Target: DNA-binding protein H-NS from Escherichia coli O6:H1

Target sequence: SEALKILNNIRTLRAQARECTLETLEEMLEKLEVVVNERREEESAAAAEVEERTRKLQQYREMLIADGIDPNELLNSLAAVKSGTKAKRAQRPAKYSYVDENGETKTWTGQGRTPAVIKKAMDEQGKSLDDFLIKQ

Starting minibinder: SEEEIEEEQEELERELERMMEFALRIRRKLKNNEPISDEEYERLKRFLDRAADINEEIEEGGRPVTEDNREMLTNLGAILIQANMLYKEQVASQ

This is the structural model for those sequences.
């Protein structure tokens, strides 16, 4: 707003403040401080909420991995529930292994969409699916 | 609008969190060999169907989703599926 632009420009603020007593300027400062503190608290609370949600998601992921469950592979199981296919069909033994962009070893059953890392290796580096086969 | 999408994401977040609280409770009971009621199992199945519906809306229907909500849905689905499998194992052992 134009009023806020004036406050944000020290030259304009000085010129316009000449119409105010020192007492009035002090009251305005106190009110601005209240507004700033309210905004600071709102942003701090929002940041804390985001941080807590991130921590919960990591906790759930770690819990599932500890049980031997990869949530990303179970995405296909969730889609299978909607299509009437039971979850056990979506949990085929892994056939391929690869290292993802984060350096983590992942597996793939060979069903569904080819993982981007495997597809990129085949498209750009001349590799084949046999290069990713899990031995035995 | 951006405001409408943000409100929809907050509603989705609350729905997923409510379902997650239930799913974690049921998973805990089943891992401790505690029985769950027929009503609890029916609700587990309804939440599994609901999670599958939401997933389809995102994957096939183009529904916008934040990364956090996408990950929460994935974890929720995994926990619901795990709980369903644990229940079936418990019933089969009787």
């Amino acid at each position: 707003s134009e009023a806020l632009k004036i406050l944000n420009n020290i030259r304009t603020l000085r010129a316009q403040a000449r119409e105010c007593t020192l007492e009035t300027l002090e009251e305005m400062l106190e009110k601005l401080e209240v507004v700033v503190n309210e905004r600071r608290e709102e942003e701090s609370a929002a940041a804390a909420e985001v941080e807590e949600r991130t921590r919960k998601l990591q906790q759930y992921r770690e819990m599932l991995i500890a049980d031997g469950i990869d949530p990303n592979e179970l995405l296909n199981s969730l889609a299978a529930v909607k299509s009437g296919t039971k979850a056990k069909r979506a949990q085929r033994p892994a056939k391929y292994s690869y290292v993802d962009e984060n350096g983590e070893t992942k597996t793939w059953t060979g069903q569904g969409r080819t993982p981007a890392v495997i597809k990129k290796a085949m498209d750009e580096q001349g590799k084949s699916l046999d290069d990713f086969l899990i031995k035995q | 609008s951006e405001e409408e999408i943000e409100e929809e994401q907050e509603e989705l977040e609350r729905e997923l969190e409510r379902m997650m609280e239930f799913a974690l409770r049921i998973r805990r009971k089943l891992k401790n060999n505690e029985p769950i009621s027929d009503e609890e199992y029916e609700r587990l199945k309804r939440f599994l169907d609901r999670a599958a519906d939401i997933n389809e809306e995102i994957e096939e229907g183009g529904r916008p989703v934040t990364e956090d909500n996408r990950e929460m849905l994935t974890n929720l689905g995994a926990i619901l599926i795990q709980a369903n499998m644990l229940y079936k194992e418990q019933v089969a052992s009787q």

All structures, and all verdicts on whether a mutation helps, harms or preserves binding, are computed rather than measured.

## Mutant 1

M20K+A51F, in binder helices 1 and 2, is predicted to weaken binding. Neither this mutant nor the starting design can be placed reliably on the target, so contacts offer no explanation. The starting design remains the parent sequence.

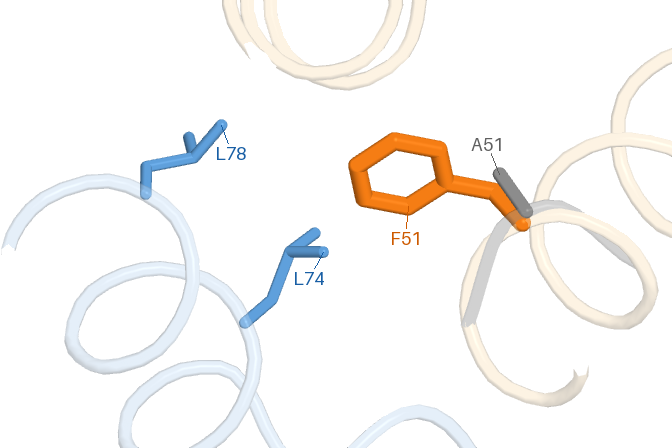
A51F near target L74 and L78, with the old side chain gray, the new one orange and target residues blue. Throughout, dashed lines are the polar contacts of just the one model drawn; the text follows the consensus of the predictions, so the two can differ.

## Mutant 2

M72V, in helix 3, leaves predicted affinity about the same and is not kept. The binder's placement is as uncertain with valine as with methionine.

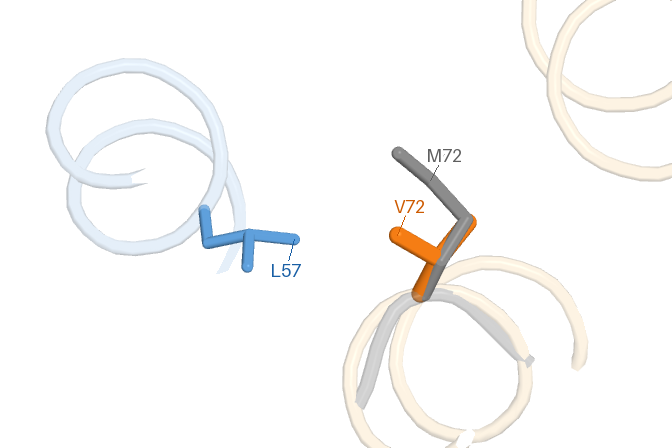
M72V near target L57.

## Mutant 3

L48Y+E71G, in helices 2 and 3, makes little difference to predicted binding. There is still no dependable complex to interpret, and the parent sequence stands.

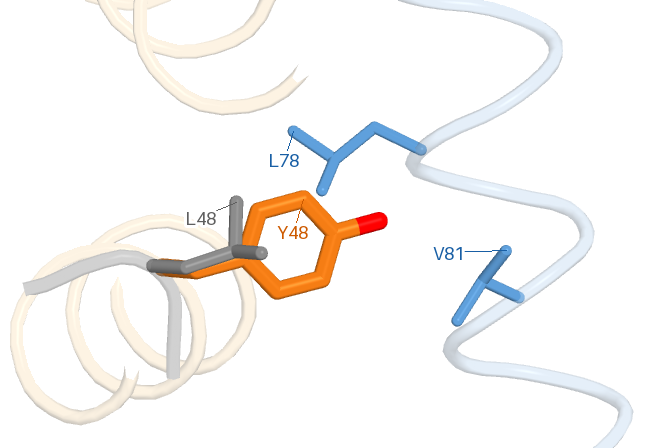
L48Y near target L78 and V81.

## Mutant 4

M72L is predicted to strengthen binding slightly. The binder now takes a defined position, with its L72 resting against target L57 and Y60. Leucine may fit this patch better than the shorter valine or the more flexible methionine. This mutant becomes the parent sequence.

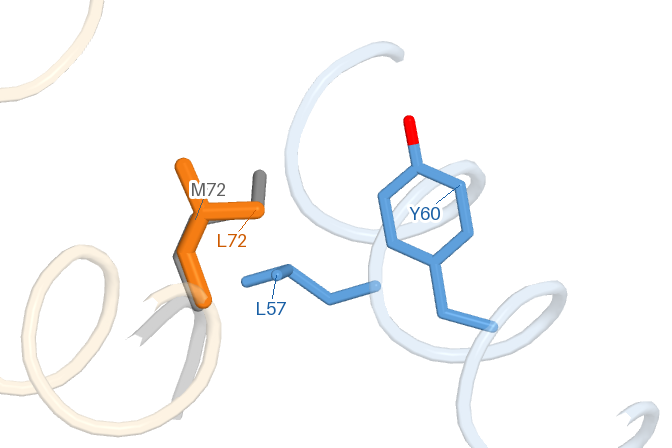
M72L with target L57 and Y60.

## Mutant 5

With R27F+A78M, predicted affinity falls. In the parent sequence, R27 on helix 1 touches target M63 and forms a salt bridge with target D67, while A78 on helix 3 nestles among target L64, P71 and L74. The mutant has no reliable placement. Lost charge pairing or crowding by methionine could be responsible, and both mutations are dropped.

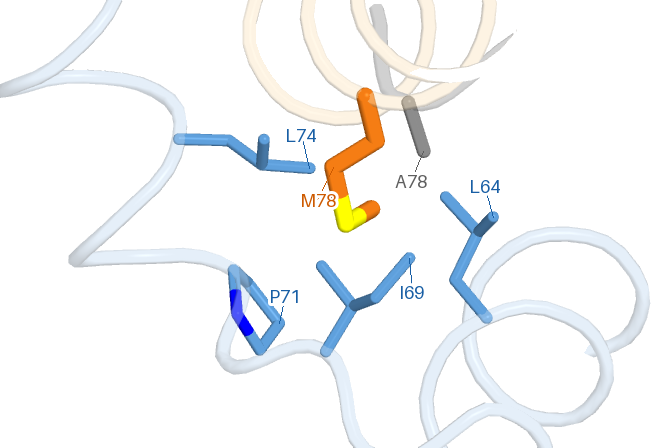
A78M among target L64, I69, P71 and L74.

## Mutant 6

E71A is predicted to diminish binding slightly and is discarded. Binder E71 lies against target L57, a contact alanine may be too short to keep, though the mutant complex is too uncertain to confirm this.

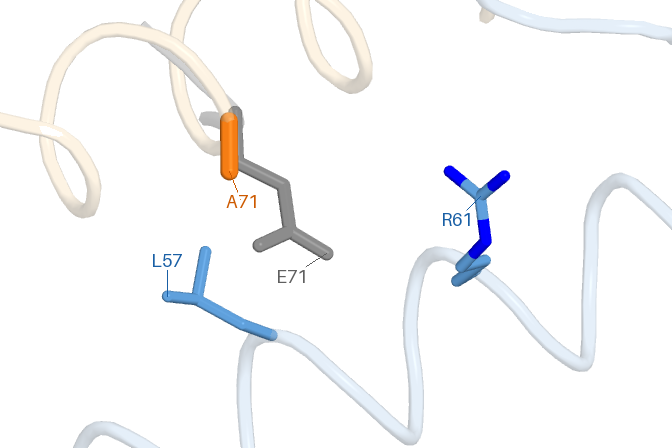
E71A with target L57 and R61.

## Mutant 7

Predicted affinity holds roughly steady with R27K. Lysine retains the positive charge that pairs with target D67, which may be why it is tolerated, but its own contacts cannot be assigned with confidence. The parent sequence keeps arginine.

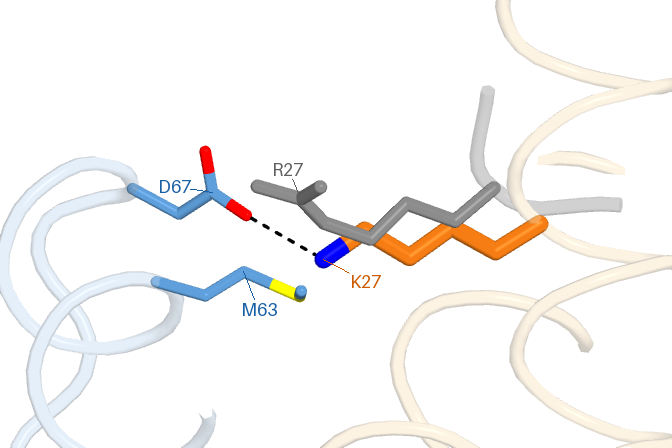
R27K near target M63 and D67.

## Mutant 8

A52S+L72W is about as likely to bind as the parent sequence, by the model. On helix 2, S52 keeps alanine's contacts with target L78 and K82 and adds hydrogen bonds to their backbone. Binder W72 reaches target R53 and K56 as well as L57 and Y60. Salt bridges from binder D53 and E56 to target K82 and K86 disappear, perhaps offsetting these gains. Neither mutation is kept.

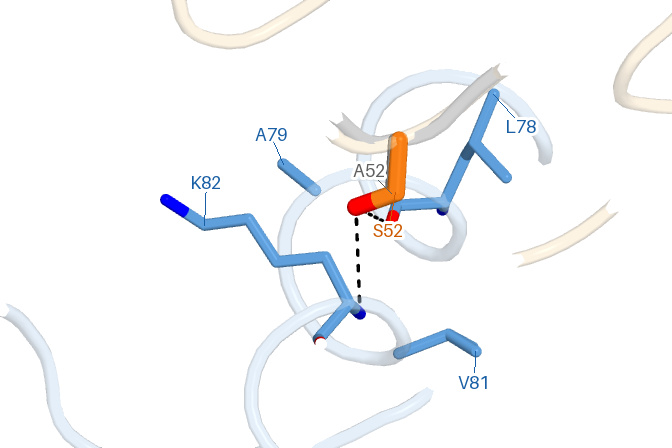
A52S with target L78, A79, V81 and K82.

## Mutant 9

I81L, in helix 3, has no appreciable effect on predicted binding. Leucine still touches target S77 but loses target L78, while binder E17 gains a hydrogen bond to target Y60. Isoleucine stays.

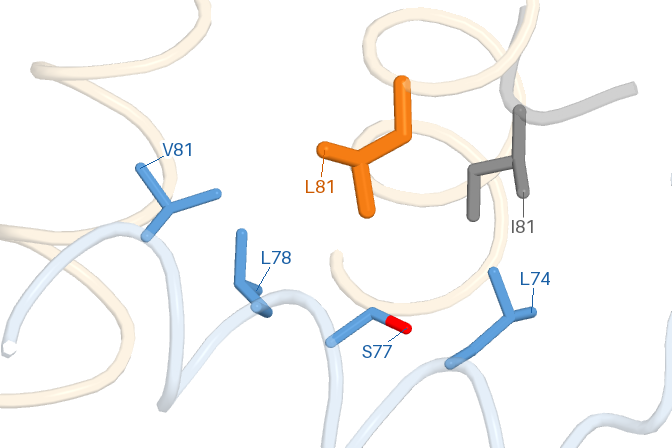
I81L near target L74, S77, L78 and V81.

## Mutant 10

G61Y+N75L is predicted to boost binding. On helix 3, N75 touched only target Y60, whereas the new leucine contacts target L57, Y60, R61 and P71. Binder I79 also meets target M63. Binder position 61, in helix 2, makes no consistent contact before or after. A nonpolar side chain settling into largely nonpolar surroundings is a plausible cause, although neither mutation is tested alone. Both enter the parent sequence.

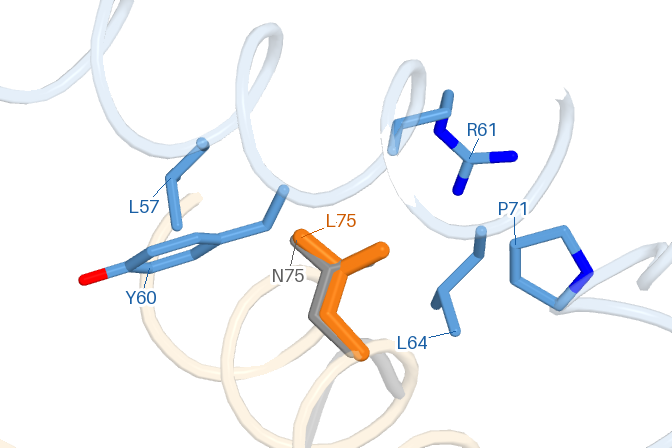
N75L among target L57, Y60, R61, L64 and P71.

## Mutant 11

L48V+E57N, both in helix 2, leaves predicted affinity essentially unchanged. Binder L48 rested on target V81, while valine only grazes target L78. Binder position 57 has no lasting contact in either form. The binder shifts, its N55 moving from target L78 to L75, and the pair is set aside.

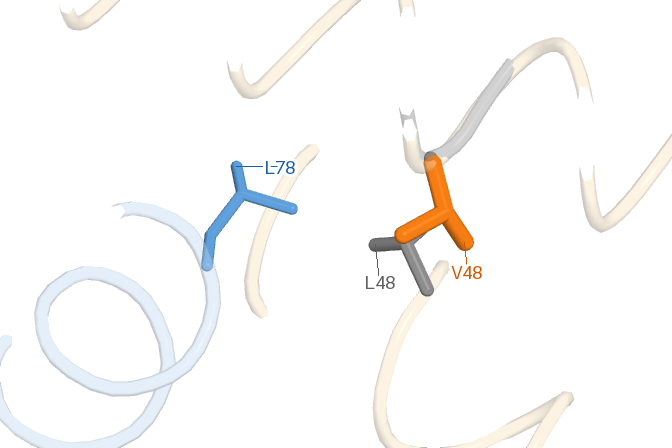
L48V near target L78.

## Mutant 12

A78M alone is predicted to be roughly neutral and is not adopted. Alanine touched target L64 and L74; methionine touches target L64, D70, P71 and E73. The binder moves, and its R27 and I79 lose target M63. This tolerance points toward R27F as the problem in mutant 5, though the parent sequence has since changed.

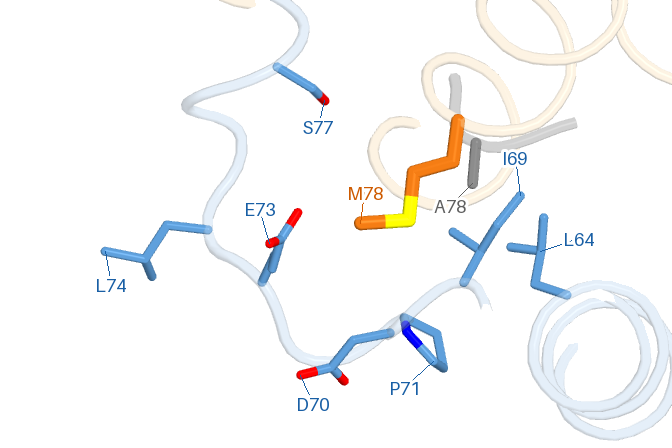
A78M with target L64, D70, P71, E73 and L74.

## Mutant 13

Predicted affinity rises slightly with N33G+N55L. On helix 2, N55 touched only target L78, while leucine spans target L75, L78 and A79. Binder E56 also regains its salt bridge to target K86. Binder position 33, in a loop, has no stable contact either way. Leucine probably suits this hydrophobic stretch better than a polar amide, but its effect is not isolated. Both mutations are carried forward.

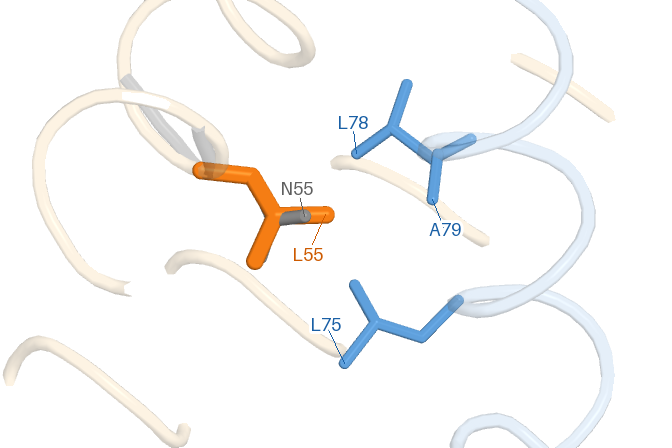
N55L with target L75, L78 and A79.

## Mutant 14

A52I barely alters predicted binding. Isoleucine touches target L78 and K82, just as alanine does. Nearby contacts are traded, with binder A78 gaining target L64 and binder L55 losing target A79. The parent sequence retains alanine.

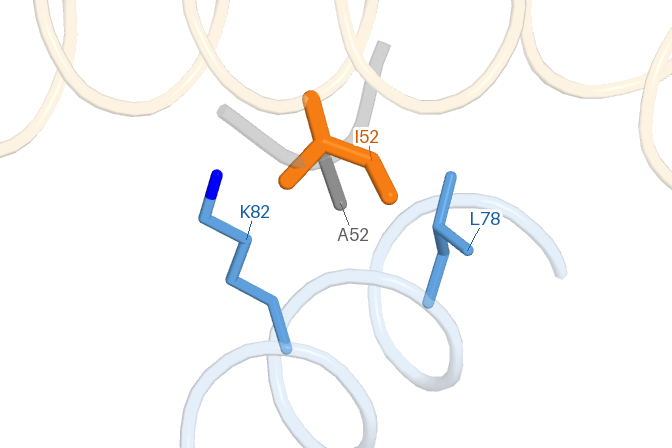
A52I beside target L78 and K82.

## Mutant 15

With L72E, predicted affinity increases. Glutamate keeps leucine's contact with target L57 and adds a salt bridge to target R53. Binder D68 exchanges its own bridge to that arginine for a hydrogen bond to target T54. The site seems to reward a side chain that offers both a nonpolar stem and a negative tip, which methionine, valine, leucine and tryptophan cannot. E72 joins the parent sequence.

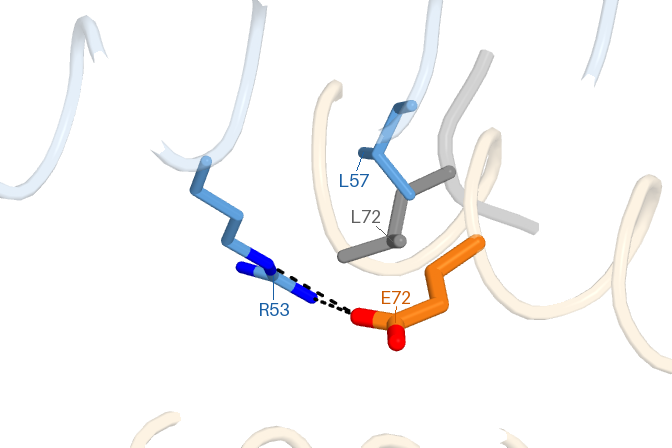
L72E with target R53 and L57.

## Mutant 16

L24D, in helix 1, is predicted to weaken binding greatly and is rejected. Leucine lay against target Y60 and M63, but aspartate reaches only Y60. Hydrogen bonds from binder D68 and Q82 to target T54 and D67 also vanish. Placing a charge against this hydrophobic patch probably costs more than new salt bridges elsewhere repay.

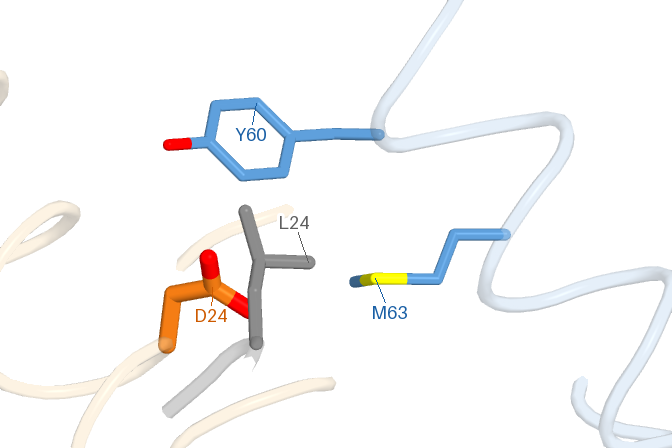
L24D near target Y60 and M63.

## Final design and target preferences

The best design is mutant 15, which carries N33G+N55L+G61Y+M72E+N75L. By the model it is far more likely to bind than the starting design, and its interface is predicted with moderate confidence.

Final sequence: SEEEIEEEQEELERELERMMEFALRIRRKLKNGEPISDEEYERLKRFLDRAADILEEIEEYGRPVTEDNREELTLLGAILIQANMLYKEQVASQ

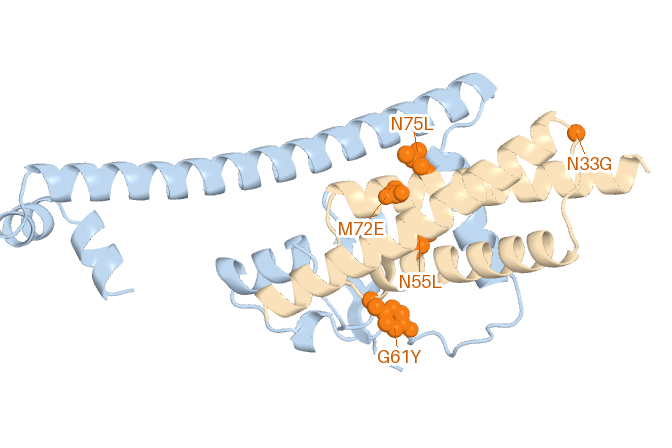
The final complex, with the target pale blue, the binder pale orange and side chains that differ from the start as orange spheres.

The predictions favor a binder that covers the target's hydrophobic surface from L57 to L78 with nonpolar side chains. Binder M20 and L24 cover target Y60, and binder L75, A78, I79 and I81 line target L57, M63, L64, P71, L74 and L78. Binder L55 meets target L75. Leucine appears preferable to asparagine at binder positions 55 and 75, although each arrived with a second mutation.

Around this core, the predictions favor complementary charges. Acidic binder residues face target R53 (E13, E17 and E72), target R61 (E71), and target K82 and R89 (D53). Basic binder R27 and K31 pair with target D67, which also accepts a hydrogen bond from binder Q82.

The clearest thing to avoid is aspartate in place of the hydrophobic residue at binder position 24. Trimming E71 to alanine carries a small predicted cost, and removing the positive charge at binder position 27 is suspect. Extra bulk at binder positions 52 and 78 brings no predicted gain.